Target: transcriptional regulator HTH-type FeoC domain-containing protein, from Chlorobiaceae.

Target sequence: MTLTDIRDYLRQERSASLKEISSHFKADASLVESMLDQWILKGRVVARRSDASGSACCGKCGGAGHVRYEWVG

Starting minibinder sequence: SSLKDKLAIMETLNTFLFIVDAIENNDKDAEKELKILQKFPKKHQKEAIKEFKKYWLKHRKDLKKKAKTKENKKAFEVIEKLVKNQ

Here is the predicted structure of the unmutated complex.
Amino acid sequence: MTLTDIRDYLRQERSASLKEISSHFKADASLVESMLDQWILKGRVVARRSDASGSACCGKCGGAGHVRYEWVG
Amino acid sequence: SSLKDKLAIMETLNTFLFIVDAIENNDKDAEKELKILQKFPKKHQKEAIKEFKKYWLKHRKDLKKKAKTKENKKAFEVIEKLVKNQ
């Protein structure tokens, strides 16, 4: 699994979570995260935190968010 | 020492792949990344090419078409020669 493998996967899927990418490549999540950080630095990928869908303003609502990586380049 | 070699080979491979991305997006960074690549030890370049060659051979025709600028066309030819000579 290489930088272009992750790039090509995410470009095809448009968005994916860290778990989805790690599972697809059967790769360590920290390695996958490191590679995604490289693409974020290049401006090809953004990490988007999924907020809880409510307008709930308490801190617990904010803690339920999920991070998805999106291809933007 | 073995760990240091593996990390340097991975860094070399990543530089190859950044050149590919720059060519694909018609980005001027390809020349900068190519200069970085050429400073890596030849031993590490040869090892990185073993993995990189798989991607290159699969995509080289499309990448050749996408290399529009003089700088990116030159970068394409340098990489092509490196892969061919391995």

All structures were computed, and each mutation's effect was inferred from the predicted interface rather than measured.

## Design 1

L17Y in helix 1 and H59R in helix 3 were made in the starting binder, which had no reliable pose on the target. Predicted binding was greatly improved, and this became the working design. Y17 packed against target T2, L3 and T4, while R59 sat near the like-charged target R7. The broad ring seems the likelier contributor, though the mutations were not separated.

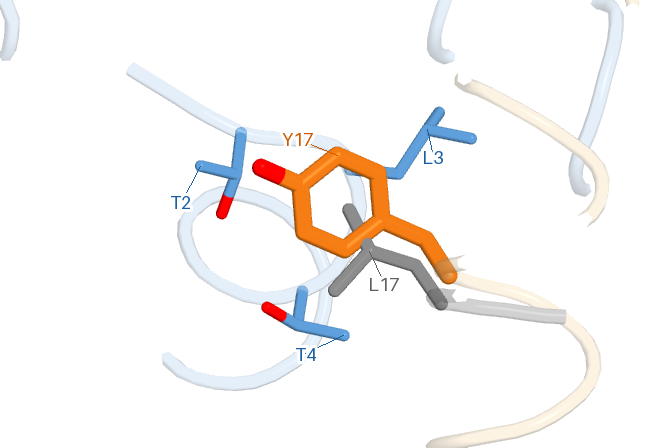
L17Y beside target T2, L3 and T4, with the old side chain gray, the new one orange and target residues blue. Dashes in these pictures mark polar contacts in a single prediction; the text goes by what most predictions agree on, which may be fewer bonds.

## Design 2

I36E, K54D and N72A changed residues in helices 2, 3 and 4 that made no lasting target contact. The calculation favored them, and all were carried forward. The new residues also stayed off the target, so contacts did not explain the gain.

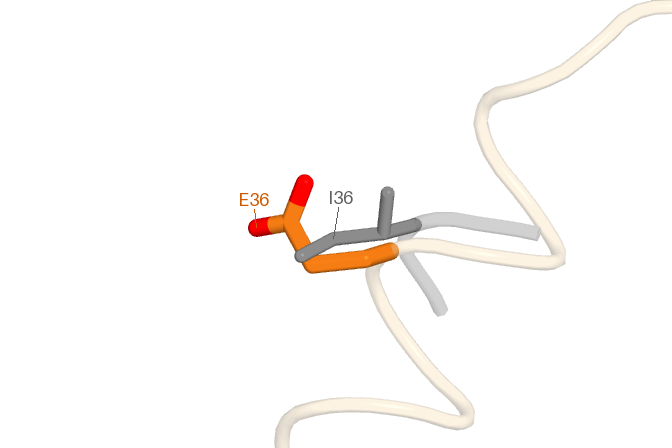
I36E, with no target residue close enough to draw.

## Design 3

F18L replaced a helix 1 ring packed against target L3, Q38, W39 and K42, and E33D shortened helix 2's salt-bridge partner for K42. Predicted binding was essentially unchanged, and neither was kept. L18 lost Q38, D33 preserved the bridge, and binder N25 gained packing on target R44. Retaining hydrophobicity and charge apparently sufficed.

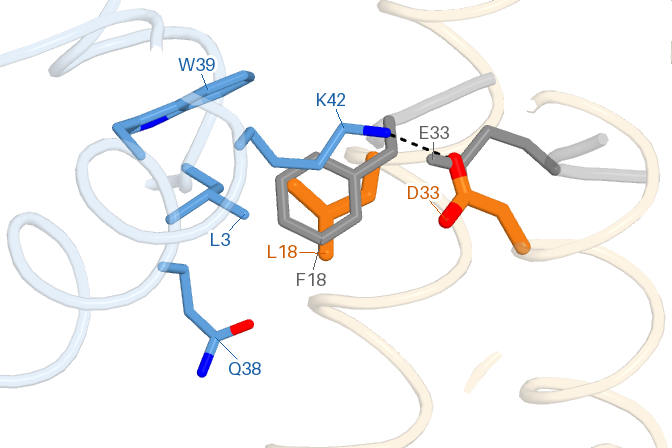
F18L and E33D with target L3, Q38, W39 and K42.

## Design 4

F18Y added a hydroxyl to that ring, and D21W replaced a helix 1 aspartate that bridged target R7 and R44 and packed on W39. The calculation strongly disfavored the pair. No reliable pose remained, plausibly because a bulky, neutral tryptophan could not pair with the arginines, though Y18 may have contributed.

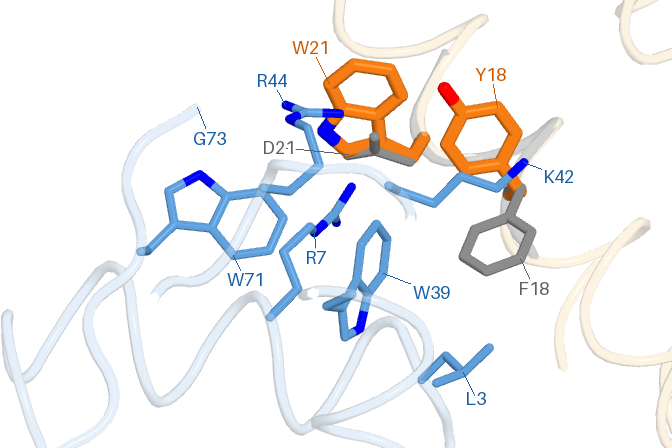
F18Y and D21W overlaid on the earlier pose, with target L3, R7, W39, K42, R44 and W71.

## Design 5

V20Q changed a helix 1 residue that grazed target T4, and Y55Q replaced a helix 3 tyrosine that packed on and hydrogen-bonded to T4. Predicted binding was reduced. Q55 only brushed T4. Q20 hydrogen-bonded to it, binder R59 packed on it, and E24 and R59 gained salt bridges to target R11 and D8, respectively, but these apparently did not make up for the tyrosine.

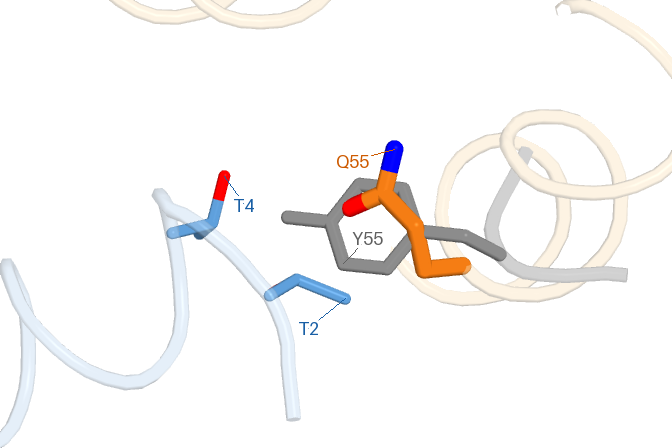
Y55Q with target T2 and T4.

## Design 6

Y17R replaced the ring lying on target T2, L3 and T4, and N25P changed a helix 1 residue in marginal contact with target R44. This was expected to be a much weaker binder. It could not be placed confidently: arginine may have suited the uncharged patch poorly, or proline may have distorted the helix.

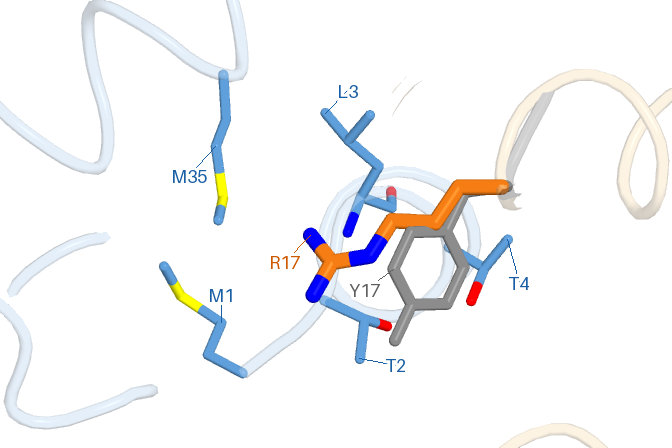
Y17R overlaid on the earlier pose, with target M1, T2, L3, T4 and M35.

## Design 7

N25S shortened the residue grazing target R44, and V78Y enlarged a helix 4 residue away from the interface. Predicted binding improved, making this the working design. Neither new residue held a steady target contact, leaving the reason unclear.

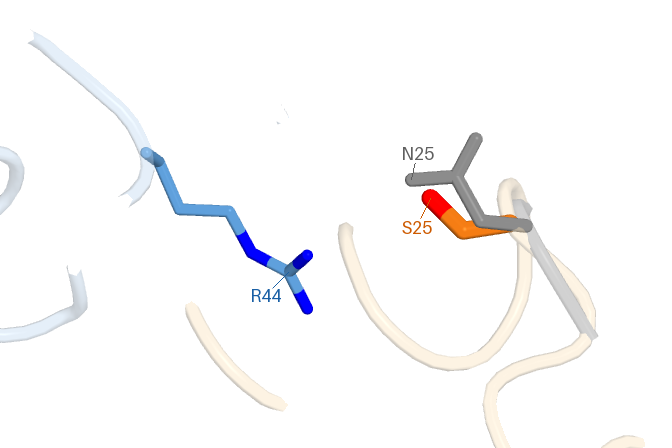
N25S with target R44.

## Design 8

D21N and E33M neutralized the acids bridging target R7, R44 and K42, while R59I removed the positive charge near R7. Predicted binding was sharply reduced. The model found no dependable pose, probably because losing the salt bridges outweighed any relief of repulsion.

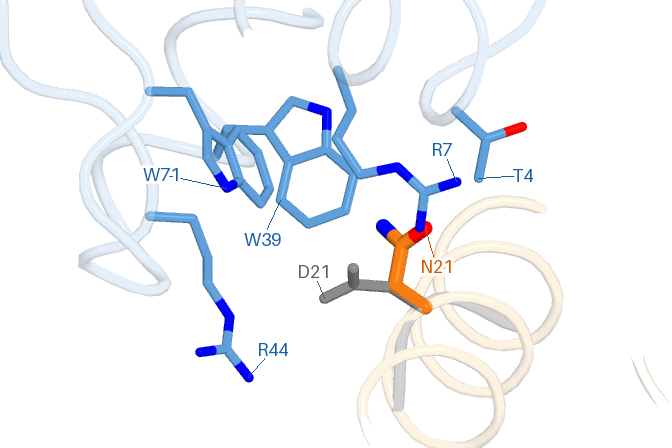
D21N overlaid on the earlier pose, with target T4, R7, W39, R44 and W71.

## Design 9

Y17L restored leucine where tyrosine had covered target T2, L3 and T4, and Q38K changed a non-contacting residue in binder helix 2. The result was expected to be a far weaker binder. L17 touched the same residues and K38 stayed off the target. Leucine may have covered the patch less fully, or the added positive charge may have hurt indirectly.

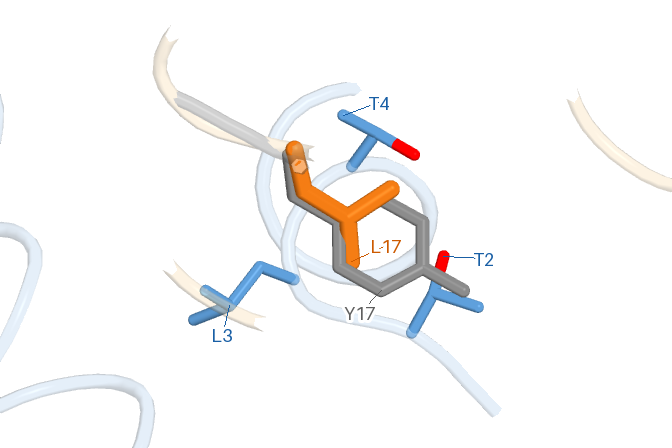
Y17L with target T2, L3 and T4.

## Design 10

F18T replaced the ring then packed on target L3, W39 and K42, and D27E lengthened a loop residue that skimmed target R44. The pair was heavily disfavored by the calculation. E27 gained a salt bridge to R44, but T18 lost L3, suggesting that a small polar residue could not fill this hydrophobic site.

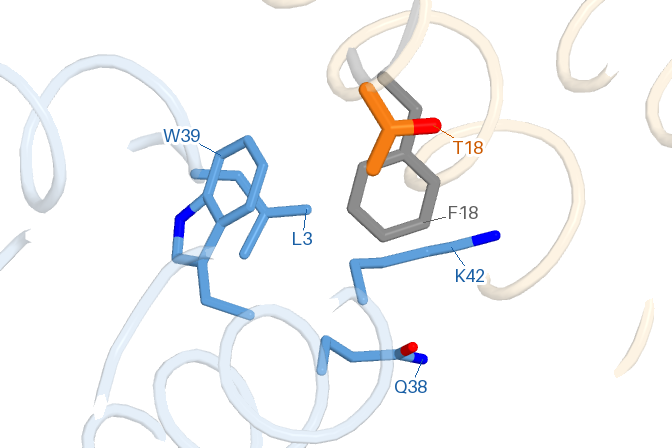
F18T with target L3, Q38, W39 and K42.

## Design 11

E24Y removed a helix 1 salt bridge to target R7, and D27R reversed the charge beside target R44. Predicted binding was greatly reduced. Y24 and D21 packed on R7, R27 lay against the like-charged R44, and binder F18 lost target L3, while R59 moved away from R7. Packing seemed a poor substitute for complementary charge.

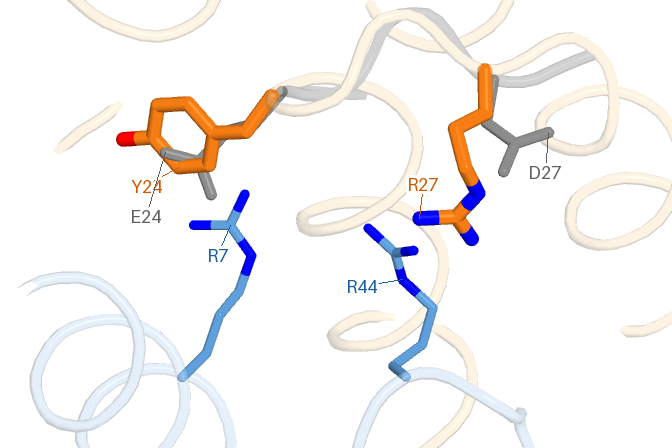
E24Y and D27R with target R7 and R44.

## Design 12

N14W enlarged a helix 1 residue packed on target L3, and Y55Q again removed the tyrosine bound to target T4. The calculation strongly disfavored this design. W14 reached target L3 and Q38, but Q55 merely grazed T2 and binder Y17 lost T4. The tryptophan may have shifted the helix, compounding the loss of Y55.

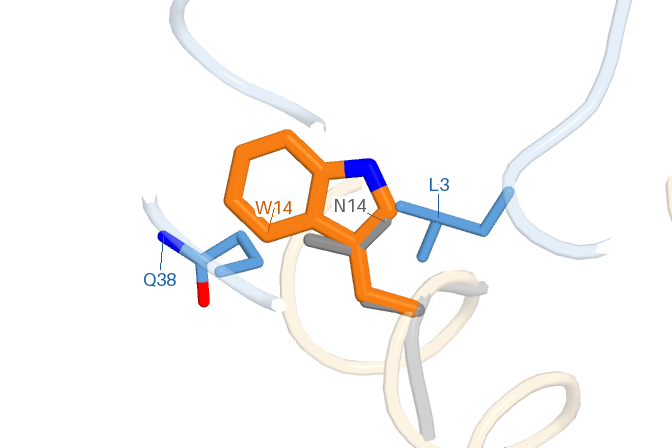
N14W with target L3 and Q38.

## Design 13

Y17F removed the hydroxyl from the ring on target T2, L3 and T4, and Y55E replaced the other tyrosine on T4. A weaker binder was expected. F17 kept only T2 and L3, E55 just brushed T2 and T4, and binder D21 gained packing on target R7. A loosened hold on T4 was the likely cost.

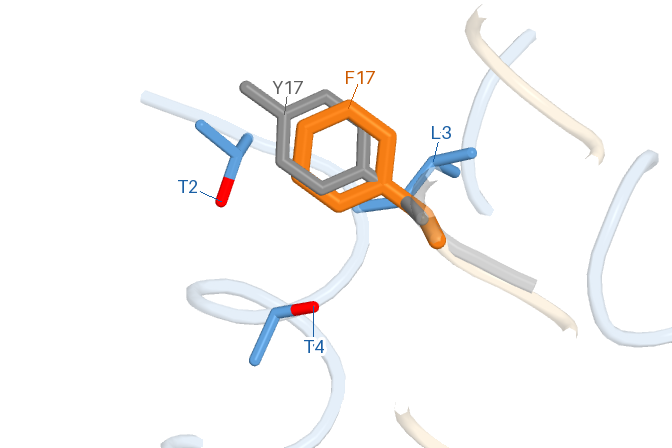
Y17F with target T2, L3 and T4.

## Design 14

Y17H put a smaller, more polar ring in place of the tyrosine on target T2, L3 and T4, alongside Q38K at the non-contacting binder position. Predicted binding was much reduced. H17 missed T4, and K38 again made no steady contact. Histidine may have been too short, but Q38K was shared with design 9 and could explain both losses.

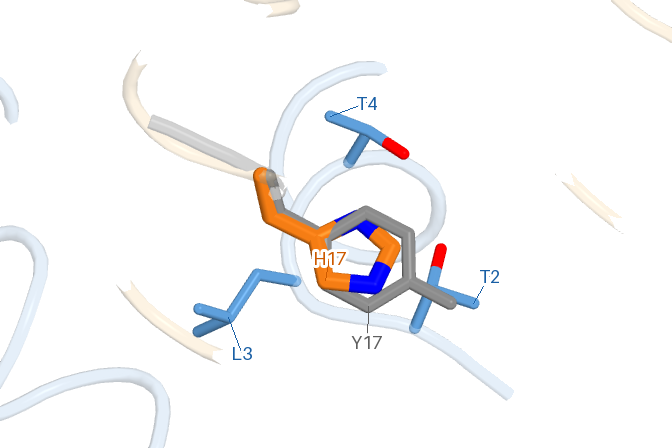
Y17H with target T2, L3 and T4.

## Design 15

Y17F and Y55E again changed both tyrosines on target T4, now with R59I removing the charge near target R7. The calculation disfavored the combination. F17 lacked the T4 contact, and E55 and I59 stayed off the target. The outcome resembled design 13, suggesting that relieving this repulsion mattered little.

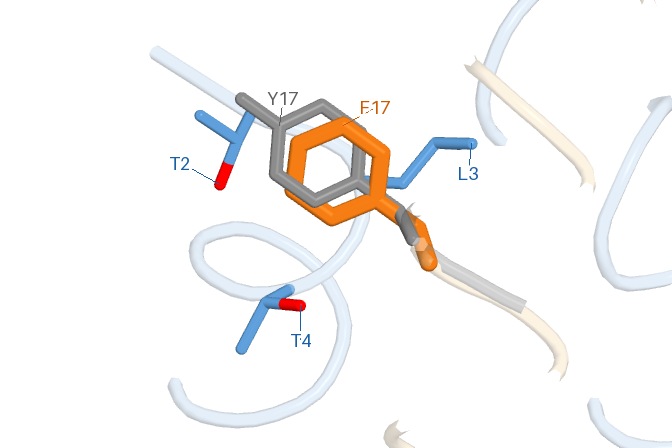
Y17F shown with target T2, L3 and T4.

## Design 16

F18L changed the ring on target L3, W39 and K42, and E24Q neutralized the glutamate bridging target R7. This was expected to be a much weaker binder. No trustworthy pose emerged. Since L18 was tolerated in design 3, albeit in a different background, the lost charge was the likelier cause.

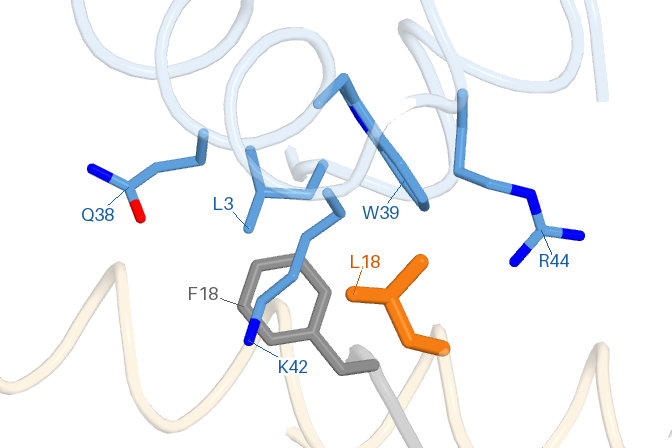
F18L with target L3, Q38, W39, K42 and R44.

## Design 17

F18P replaced the same ring, and D21E lengthened the acid bridging target R7 and R44. Predicted binding was severely reduced. The pose became uncertain, plausibly because proline disrupted helix 1 and removed its packing, so the effect of E21 could not be judged.

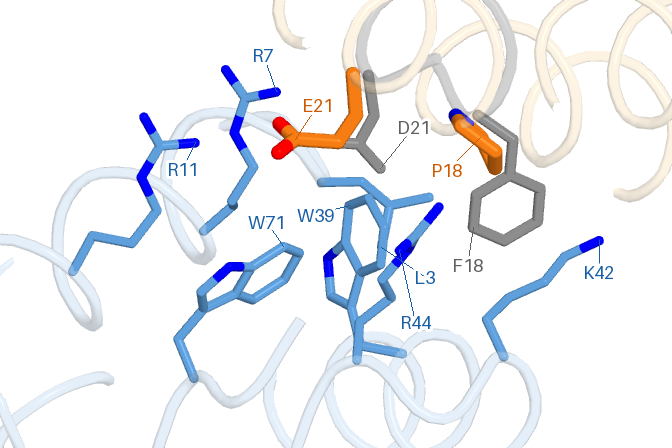
F18P and D21E overlaid on the earlier pose, with target L3, R7, R11, W39, K42, R44 and W71.

## Design 18

N26G in the loop after helix 1 and K58E in helix 3 changed residues with no persistent target contact. Predicted binding was improved, and both were kept. Neither new residue engaged the target. Glycine may have eased the turn, or the added negative charge may have suited the target's basic patch.

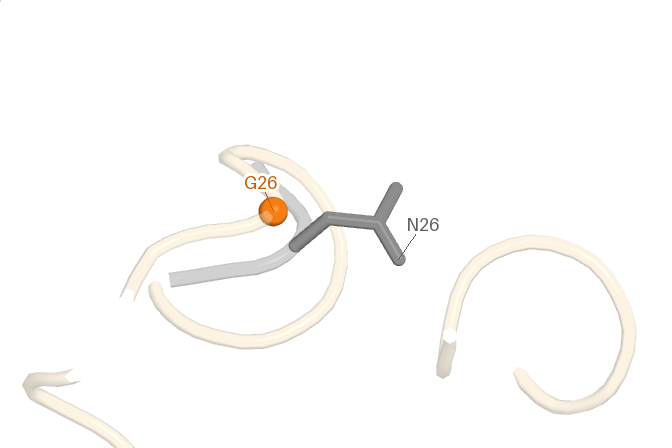
N26G, with no target residue near enough to show.

## The final design

Design 18 was the best overall, carrying L17Y, N25S, N26G, I36E, K54D, K58E, H59R, N72A and V78Y. It had a confidently modeled interface and was expected to be a far stronger binder than the start.

Final sequence: SSLKDKLAIMETLNTFYFIVDAIESGDKDAEKELKELQKFPKKHQKEAIKEFKDYWLERRKDLKKKAKTKEAKKAFEYIEKLVKNQ

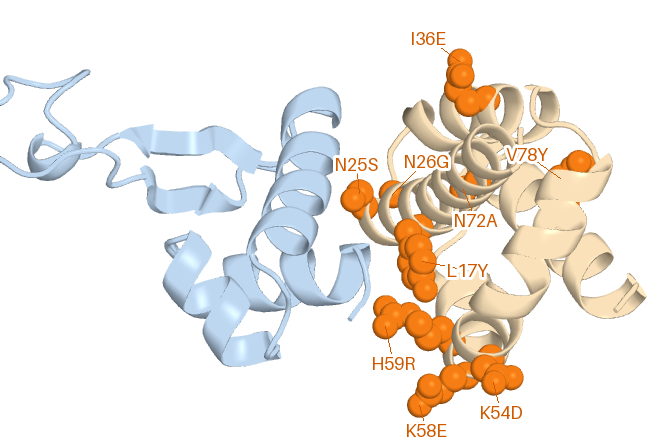
The final complex, with the target pale blue, the binder pale orange and side chains that differ from the start as orange spheres.

## What the target wants

The predictions favored a helix that paired hydrophobic packing with acidic side chains. Binder Y17 covered target T2, L3 and T4, supported by N14 on L3 and a hydrogen bond from Y55 to T4; tyrosine was the best-supported choice at both 17 and 55. Position 18 suited a sizeable hydrophobe against target L3, Q38, W39 and K42, with phenylalanine retained and leucine tolerated once.

The target's basic residues called for acids. Binder D21 bridged R7 and R44 while packing on W39 and W71, E24 bridged R7, and E33 bridged K42, a role aspartate also filled. Binder S25 added a hydrogen bond to R44 in the final model.

The calculations disfavored designs that neutralized these acids, replaced either tyrosine, or put threonine at 18, tryptophan at 14, proline in helix 1, or positive charge at binder positions 27 or 38. Because mutations always came in groups, these individual preferences remain inferences.